What stands out on the face of this target? A glutamate, an acid with mostly greasy helix residues for neighbors. The target is a DSBA-like thioredoxin domain-containing protein from an unclassified Candidatus Rokubacteria, and the sequence shown may be only one domain of it.

The target sequence is: MGDDLVIQWKAFPLRPEPDPTVSFKGTYREEGWRRCDAMAQGDGIRFTPWPRDDYPNWSLPALEAAKCVALQGPEAFERLHLRLYEAFFTRSVNIAQPKELVAVIQESGADMPRFLADLESGSAREAVLADYEEALTRDRVRAIPTVIVEGGQRLTGLTDLPTYRKAIESA

What is set against it? A nanobody of 117 residues, whose changes are followed here one variant at a time. Residues are counted straight along each chain, not by an antibody numbering scheme.

The starting binder sequence is: QVQLQESGGGLVEAGGSLRLSCLGSGLTYSILRVGWFRQAPGKEREFVASINWWGIIINYADSVKGRFTISRDNAKNTVYLQMSSLKPEDTAVYYCAGELSSGRRVWGQGTQVTVSS

Folding the sequences together gives this model.
């Protein structure tokens, strides 16, 4: 499967500006979180209910970080990508807060001087916004996750490996 | 379009403190960094301080280092310049400027700070 598949990750900022009304407790996010935790137990992954009063309310920082670290190569990107999911869903790190996010990037093993230089250049912000515009206008993305199989099916929302495999093989 | 609006200027005695605010509106996520600049009568506009939109890259002019602090509040789309130990030579019109991802720079209208001896 690895040699037969090329994955292009695209950024989609649900909240491109800070949104102070976003919360967790007593919302659909809490119920969805519990469902994800139940689904992931066989994989050894925990979705810890968010215990903090400050819930991530801004999508751009984490997506910019991903774009910057992607410049350091696919292995560096994959390490950060996995660390971001663990930090947010398992360790209750507020990845919308730059100081907390920087710690996650450093833990992933990224070259920090290079990351800071790339962040300051503005190219990552432009790349995120370009992906967003492309997704909204050309690919008509309205929800995440959305997987677009080249020449084939659009898959929206969380789904399983057999479904992804079938979509790829039908293309 | 991005717009910036300064506030908080005024008259203050030497040794005093003042806090300037730079409120952003419009497409504020296009702002990469915000800087404070000042212009005294008969002089060129000079850099004072800057903060990137993450709030982790901060620069100060040597003349204000240790006396001024720049910070930001993401929820209010506002960048602050806390000025302490003010001197008569800090008297100027203070401007905030936003450097956009496009390379363009947007300026506020300016706010007067006057430090009396």
């Amino acid at each position: 499967m690895g040699d037969d598949l090329v994955i292009q990750w695209k950024a989609f900022p649900l909240r491109p500006e800070p949104d102070p009304t976003v919360s967790f407790k007593g919302t659909y996010r809490e119920e969805g979180w519990r469902r994800c935790d139940a689904m992931a137990q066989g994989d050894g992954i925990r979705f810890t209910p968010w215990p903090r009063d400050d819930y991530p309310n801004w999508s751009l920082p984490a997506l910019e970080a991903a774009k910057c670290v992607a410049l350091q190569g696919p292995e560096a990107f994959e390490r950060l990508h996995l660390r971001l999911y663990e930090a947010f869903f398992t360790r209750s790190v507020n990845i919308a807060q730059p100081k907390e996010l920087v710690a996650v990037i450093q833990e992933s093993g990224a070259d920090m001087p290079r990351f800071l230089a790339d962040l300051e250049s503005g190219s990552a912000r432009e790349a995120v916004l370009a992906d967003y515009e492309e997704a909204l206008t050309r690919d008509r993305v309205r929800a995440i996750p959305t997987v677009i199989v080249e020449g084939g099916q659009r898959l929206t929302g969380l789904t399983d490996l057999p479904t992804y495999r079938k979509a790829i093989e039908s293309a | 379009q991005v717009q910036l609006q300064e506030s908080g200027g005024g008259l203050v005695e030497a040794g005093g403190s003042l806090r300037l605010s730079c409120l952003g509106s419009g497409l504020t996520y296009s702002i990469l960094r915000v800087g404070w600049f000042r212009q005294a009568p008969g002089k060129e506009r000079e850099f004072v301080a800057s903060i990137n939109w993450w709030g982790i890259i901060i620069n100060y002019a040597d003349s204000v280092k240790g006396r001024f602090t720049i910070s930001r509040d993401n929820a209010k789309n506002t960048v602050y310049l806390q000025m302490s130990s003010l001197k008569p030579e800090d008297t100027a019109v203070y401007y905030c400027a936003g450097e956009l991802s496009s390379g363009r720079r947007v300026w506020g209208q300016g706010t007067q700070v006057t430090v009396s001896s």

Where do the two meet? In the starting model, binder Trp54 in CDR2 hydrogen-bonds to that acid, target Glu64, and lies against target Pro61, Ala65, Pro98, Leu101, Val102, Ile105, Phe115 and Leu119. Binder Tyr29, Ile31, Leu32 and Arg33 in CDR1 reach other parts of the site, including target Arg125 and Glu120.

How is any of this known? Only by computation: the structures are modelled, and each verdict on binding is read from a predicted interface, not from an experiment. Each variant is compared with the parent sequence, meaning the best design so far.

Imagine a version of this binder that differs from the parent sequence only by p.Asn52Phe, in CDR2. How would its affinity for the target compare? It is predicted to be lower, so Asn52 stays. Asn52 only grazes target Leu119 and Glu120, while Phe52 packs against both. More contact does not mean better binding here, perhaps because a greasy ring gains little beside a charged glutamate.

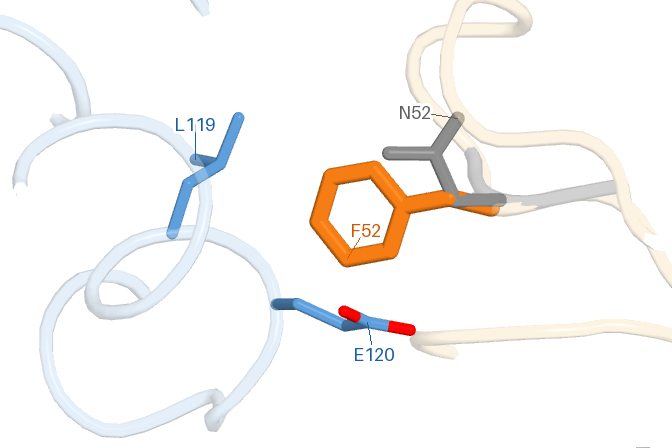
Close-up of p.Asn52Phe beside target Leu119 and Glu120, with the old side chain in gray, the new one in orange and the target's residues in blue. Dashes in these pictures mark polar contacts in a single prediction; the text follows the consensus of the predictions, so the two can differ.

In which direction does p.Leu32Ala/p.Ile57Leu push binding? Downward, by prediction, and the parent sequence is kept. In the parent, Leu32 in CDR1 lies against target Gly122 and Arg125, and Ile57 in CDR2 against target Glu120. The variant's model is too uncertain to show new contacts. Alanine is smaller than leucine and may cover less of the target, but the two changes come together and neither can be blamed alone.

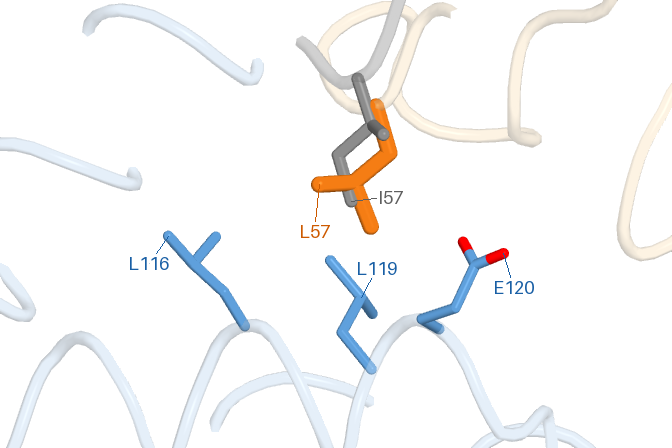
Close-up of p.Ile57Leu near target Leu116, Leu119 and Glu120.

Does the p.Ser101Glu variant, changed in CDR3, show enhanced affinity over the parent sequence? No, its predicted affinity is diminished, and Ser101 stays. The serine brushes target Arg125 and Glu126; the glutamate does the same and also reaches Leu129, all lightly. A new negative charge close to target Glu126 is a likely drawback, and any attraction to Arg125 does not appear to make up for it.

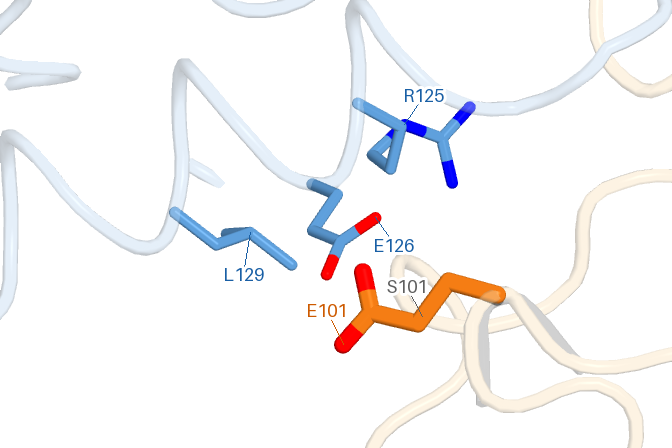
Close-up of p.Ser101Glu near target Arg125, Glu126 and Leu129.

Does p.Leu32His help or hurt? It hurts, according to the model, and Leu32 remains. Leucine packs on target Gly122 and Arg125, whereas histidine keeps only the Gly122 contact. Histidine is more polar and can carry a positive charge, which probably suits a place beside an arginine less well.

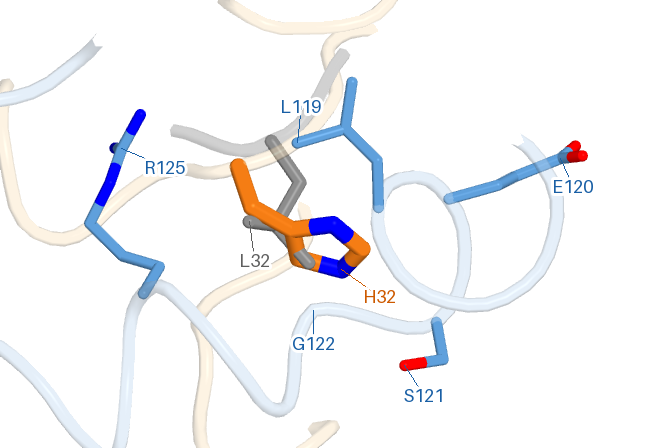
Close-up of p.Leu32His near target Leu119, Glu120, Ser121, Gly122 and Arg125.

Should one expect p.Ile56Phe/p.Ser102Asp to leave binding to the target intact, or change it? Change it, for the worse, the prediction says, so neither change is carried forward. In the parent, Ile56 in CDR2 lightly touches target Pro98, Val102, Leu116 and Leu119, and Ser102 in CDR3 grazes Glu126. No trustworthy arrangement emerges for the variant. An aspartate near Glu126 would bring like charges together, but the pair does not reveal which change matters.

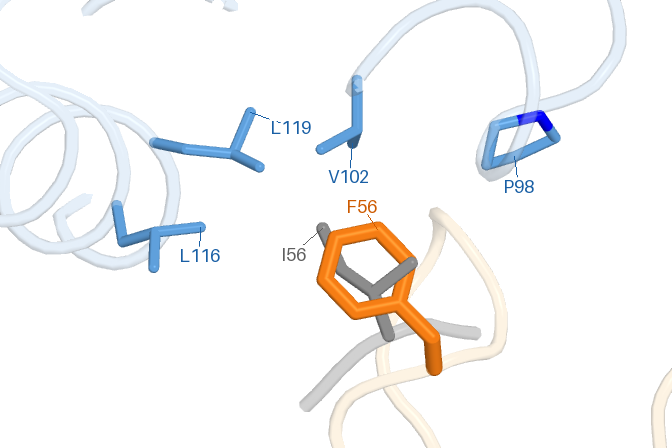
Close-up of p.Ile56Phe near target Pro98, Val102, Leu116 and Leu119.

Is binding better after p.Ile31Phe/p.Ser101Leu, or not? Not better; it is predicted to be about unchanged, and the parent sequence stands. Ile31 in CDR1 gives up its backbone hydrogen bond to target Arg125, and Phe31 merely skims that residue. Meanwhile Leu101 packs on target Gly122, Arg125 and Glu126, where Ser101 made only light contact. Elsewhere, binder Ile56 gains packing on Val102 and binder Asn74 loses its packing on Trp58. Gains and losses may simply offset each other.

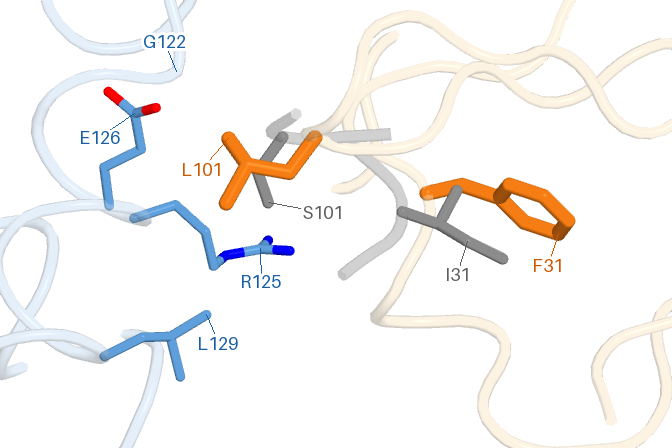
Close-up of p.Ser101Leu and p.Ile31Phe near target Gly122, Arg125, Glu126 and Leu129.

Imagine a version that differs from the parent sequence only by p.Asn52Ser/p.Ile56Leu. How would its affinity compare? Much lower, by prediction, and both original residues stay. Asn52 touches target Leu119 and Glu120 lightly, and Ile56 does likewise with Pro98, Val102, Leu116 and Leu119. Both replacements look mild, yet the model no longer settles on a reliable placement. The contacts do not explain so large a drop, nor which change causes it.

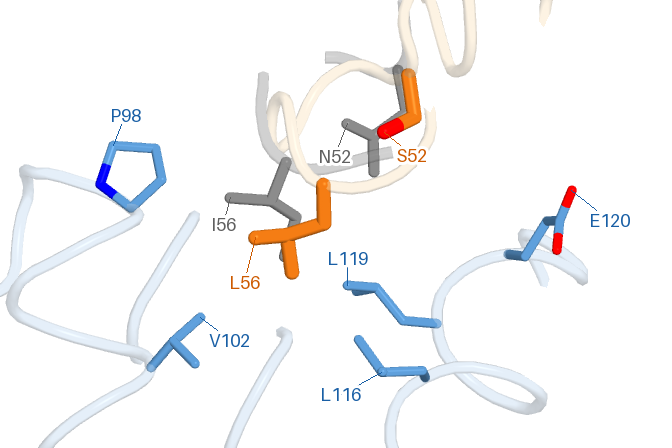
Close-up of p.Ile56Leu and p.Asn52Ser near target Pro98, Val102, Leu116, Leu119 and Glu120.

In which direction does p.Tyr29Asp/p.Ser101Tyr push binding? Sharply downward, the model suggests, and the parent sequence is retained. Tyr29 in CDR1 packs on target Pro16, Glu17, Leu60 and Leu129, and its backbone hydrogen-bonds to Arg125; Ser101 offers only light contact with Arg125 and Glu126. The variant has no dependable pose to compare. Aspartate lacks the aromatic ring and adds a negative charge near Glu17, a plausible cause, though Tyr101 arrives at the same time.

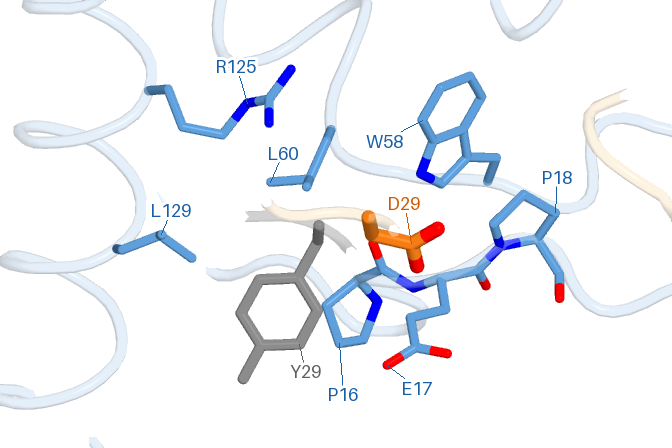
Close-up of p.Tyr29Asp, laid onto the earlier design's pose, near target Pro16, Glu17, Pro18, Trp58, Leu60, Arg125 and Leu129.

Does the p.Ile31Lys/p.Trp54Ile variant show enhanced affinity over the parent sequence? No, its predicted affinity is greatly diminished, and neither change is kept. Ile31 supplies a backbone hydrogen bond to target Arg125, and Trp54 supplies the broad greasy contact and the bond to Glu64. How the variant would sit is unclear. Lysine may repel nearby Arg125, but the loss cannot be divided between the two positions.

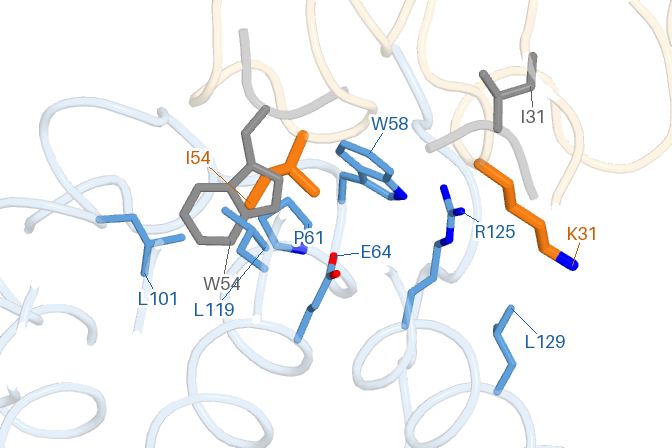
Close-up of p.Trp54Ile and p.Ile31Lys near target Trp58, Pro61, Glu64, Leu101, Leu119, Arg125 and Leu129.

Does p.Trp54Phe help or hurt? It hurts badly, in the prediction, and Trp54 stays. The tryptophan packs on target Pro61, Ala65, Pro98, Leu101, Val102, Ile105, Phe115 and Leu119 and hydrogen-bonds to Glu64. Phenylalanine is also aromatic, but smaller and without a polar group. With no credible pose for the variant, the contacts cannot say why it fares so poorly.

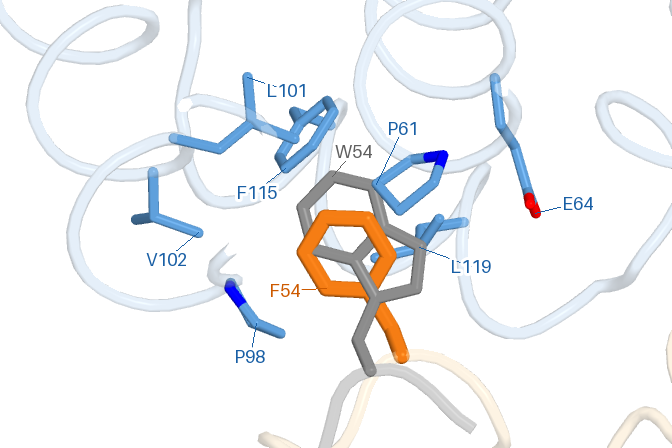
Close-up of p.Trp54Phe near target Pro61, Glu64, Pro98, Leu101, Val102, Phe115 and Leu119.

Should one expect p.Trp54Val to leave binding to the target intact, or change it? Change it, for the better, by prediction, so Val54 joins the parent sequence. The hydrogen bond to target Glu64 goes, along with much of the packing, and Val54 instead lies against Trp58, Leu60, Pro61 and Leu119. Binder Ile56 now packs on Pro98, Val102 and Leu119. The smaller valine may leave Ile56 room to take over part of the greasy surface.

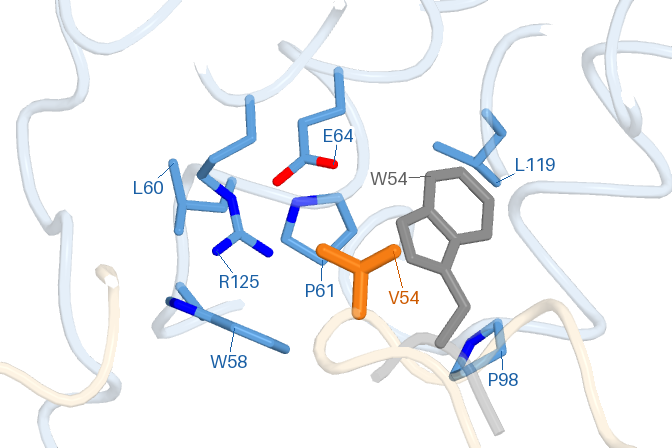
Close-up of p.Trp54Val near target Trp58, Leu60, Pro61, Glu64, Pro98, Leu119 and Arg125.

Is binding better after p.Arg33Lys/p.Ser101Val, or not? Better, the model predicts, and both changes enter the parent sequence. Arg33 in CDR1 hydrogen-bonds to the backbone of target Glu120, and Lys33 holds no lasting contact. Val101 packs on target Glu126, which Ser101 only grazes. Binder Thr28 also loses a hydrogen bond to Glu17. Val101's added packing may help, but the changes are not separated, and the contacts alone do not account for the gain.

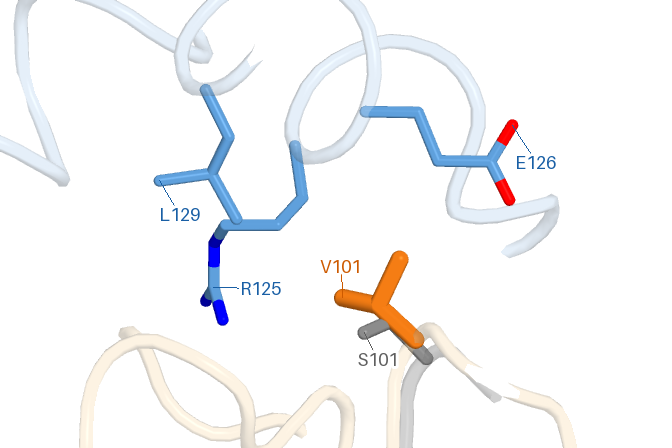
Close-up of p.Ser101Val near target Arg125, Glu126 and Leu129.

Imagine a version of this updated parent that differs only by p.Leu32His. How would its affinity compare? Far lower, by prediction, so Leu32 remains. As in the earlier background, leucine's packing on target Gly122 and Arg125 shrinks to Gly122 alone. Thr28 gains a hydrogen bond to Glu17, and Val101 moves its packing from Glu126 to Arg125, without rescuing the result. Histidine's polarity again seems a poor match for this spot.

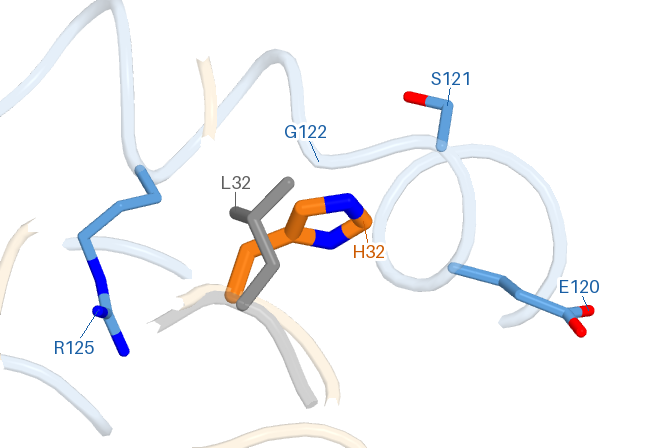
Close-up of p.Leu32His in the updated parent, near target Glu120, Ser121, Gly122 and Arg125.

In which direction does p.Val54Phe push binding? Strongly downward, in the prediction, and Val54 is kept. Valine packs on target Leu60, Pro61 and Leu119; for phenylalanine the model gives no placement worth trusting. Phenylalanine is hydrophobic too, so greasiness alone does not appear to be enough at this position. The contacts offer no firmer reason.

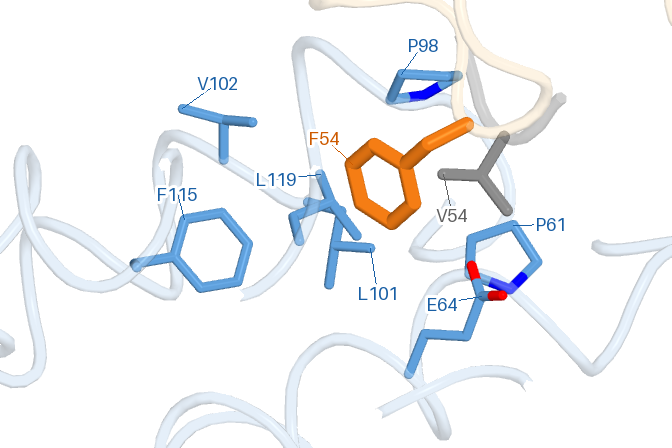
Close-up of p.Val54Phe near target Pro61, Glu64, Pro98, Leu101, Val102, Phe115 and Leu119.

Does the p.Ile56Val variant show enhanced affinity over the parent sequence? No, it is predicted to be much diminished, and Ile56 stays. Isoleucine packs on target Pro98, Val102 and Leu119, while the variant's own contacts cannot be read with confidence. Valine is slightly smaller, so it may fill this greasy patch less well.

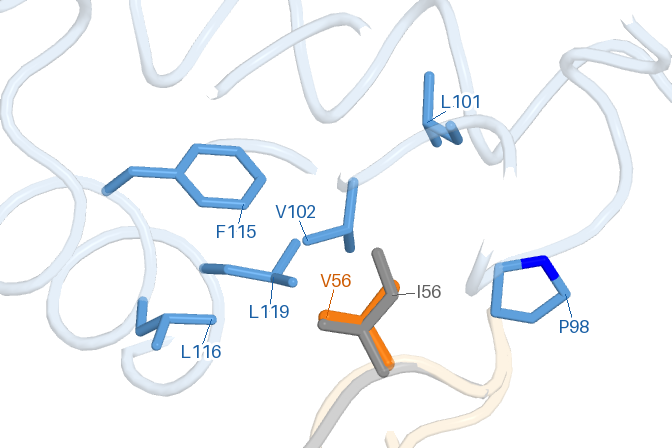
Close-up of p.Ile56Val near target Pro98, Leu101, Val102, Phe115, Leu116 and Leu119.

Does p.Leu32His/p.Ser102Arg help or hurt? It hurts, by prediction, and the parent sequence holds. His32 keeps the packing on target Gly122 and Arg125. Arg102, where serine had no lasting contact, makes a backbone hydrogen bond to Glu126. Lys33 gains a salt bridge with Glu120, Thr28 a hydrogen bond to Glu17, and Val101 packing on Arg125. The contacts look richer, so they do not explain the loss; extra positive charge near Arg125 is one possibility.

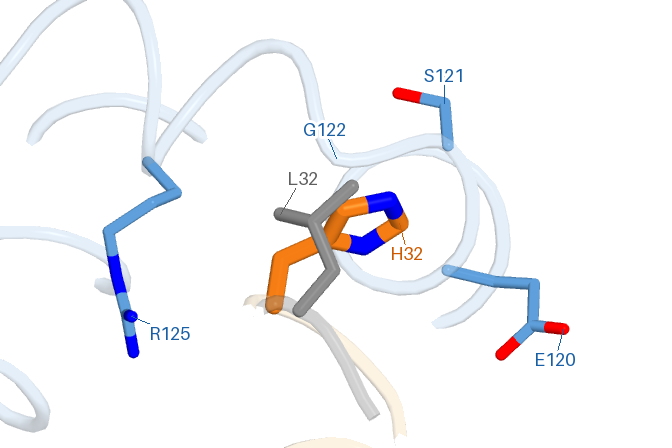
Close-up of p.Leu32His, from the variant that also carries p.Ser102Arg, near target Glu120, Ser121, Gly122 and Arg125.

Should one expect p.Trp53Ser/p.Val54Trp to leave binding to the target intact, or change it? Change it, for the better, the model predicts, and both changes are adopted. Trp53 packs on target Trp58 and Arg125; Ser53 hydrogen-bonds to Arg125 instead. Trp54 regains the broad packing and the hydrogen bond to Glu64. Ile56 loses Pro98 and Val102, and Ile57 loses Leu116, while Thr28 bonds to Glu17 and Val101 reaches Arg125. The large ring system probably covers greasy surface that valine leaves open, but the pair shares the credit.

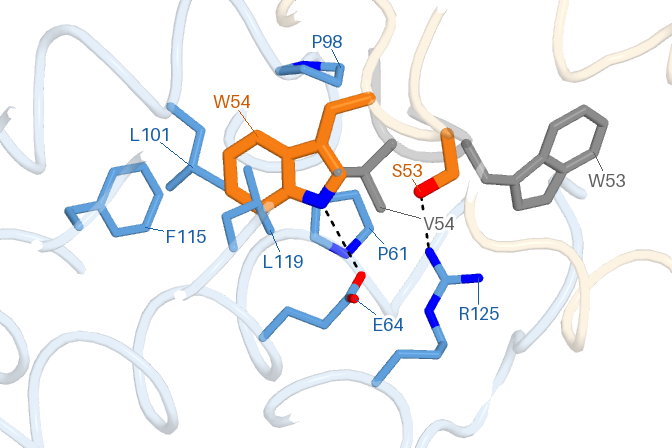
Close-up of p.Val54Trp and p.Trp53Ser near target Pro61, Glu64, Pro98, Leu101, Phe115, Leu119 and Arg125.

Is binding better after p.Tyr29Leu/p.Leu32His, or not? Not; it is predicted to be far worse, and neither change is kept. Tyr29 packs on target Pro16, Glu17 and Leu129 and gives a backbone hydrogen bond to Arg125, while Leu32 packs on Gly122 and Arg125. The variant's pose is not reliable enough to show what replaces them. Leucine lacks tyrosine's aromatic ring, which may matter, but His32 is present as well.

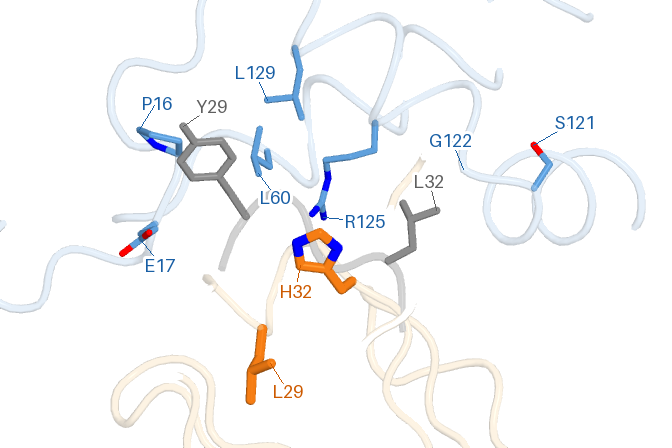
Close-up of p.Tyr29Leu and p.Leu32His, laid onto the earlier design's pose, near target Pro16, Glu17, Leu60, Ser121, Gly122, Arg125 and Leu129.

Which design is the overall best? The one that carries p.Arg33Lys/p.Trp53Ser/p.Ser101Val relative to the start, with tryptophan back at position 54. It is predicted to bind far better than the starting binder, though confidence in its modelled interface is only moderate.

The final binder sequence is: QVQLQESGGGLVEAGGSLRLSCLGSGLTYSILKVGWFRQAPGKEREFVASINSWGIIINYADSVKGRFTISRDNAKNTVYLQMSSLKPEDTAVYYCAGELVSGRRVWGQGTQVTVSS

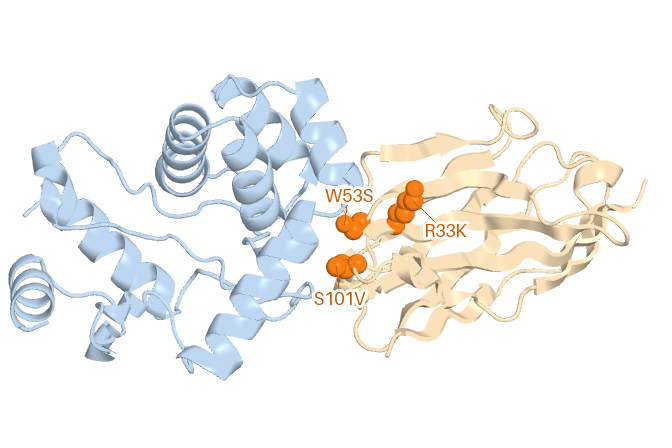
The whole final complex, with the target in pale blue, the binder in pale orange and the side chains that differ from the start as orange spheres.

What, then, does this target want from a binder? The predictions favor a tryptophan at binder position 54, able to cover the greasy helix surface and hydrogen-bond to target Glu64. Valine there is a workable alternative in one background, but phenylalanine fails in two. Isoleucine at 56 is worth keeping: even valine alone is predicted to cost a great deal.

What suits the area around target Arg125? Leucine at 32 is favored, since histidine loses in every background tried, twice as the only change. Tyrosine at 29 also looks valuable, though both of its replacements come with a second change. At 101, a small greasy valine appears in the best design, whereas glutamate alone is unfavorable. Lysine at 33 and serine at 53 are compatible with the best prediction, but neither is tested alone.

What is best avoided? Added negative charge near target Glu126, polar replacements for Leu32, and a bulky ring at 52, where phenylalanine gains contact yet is predicted to bind worse. More contact is not a reliable guide by itself, and every lesson here remains a prediction until binding is measured.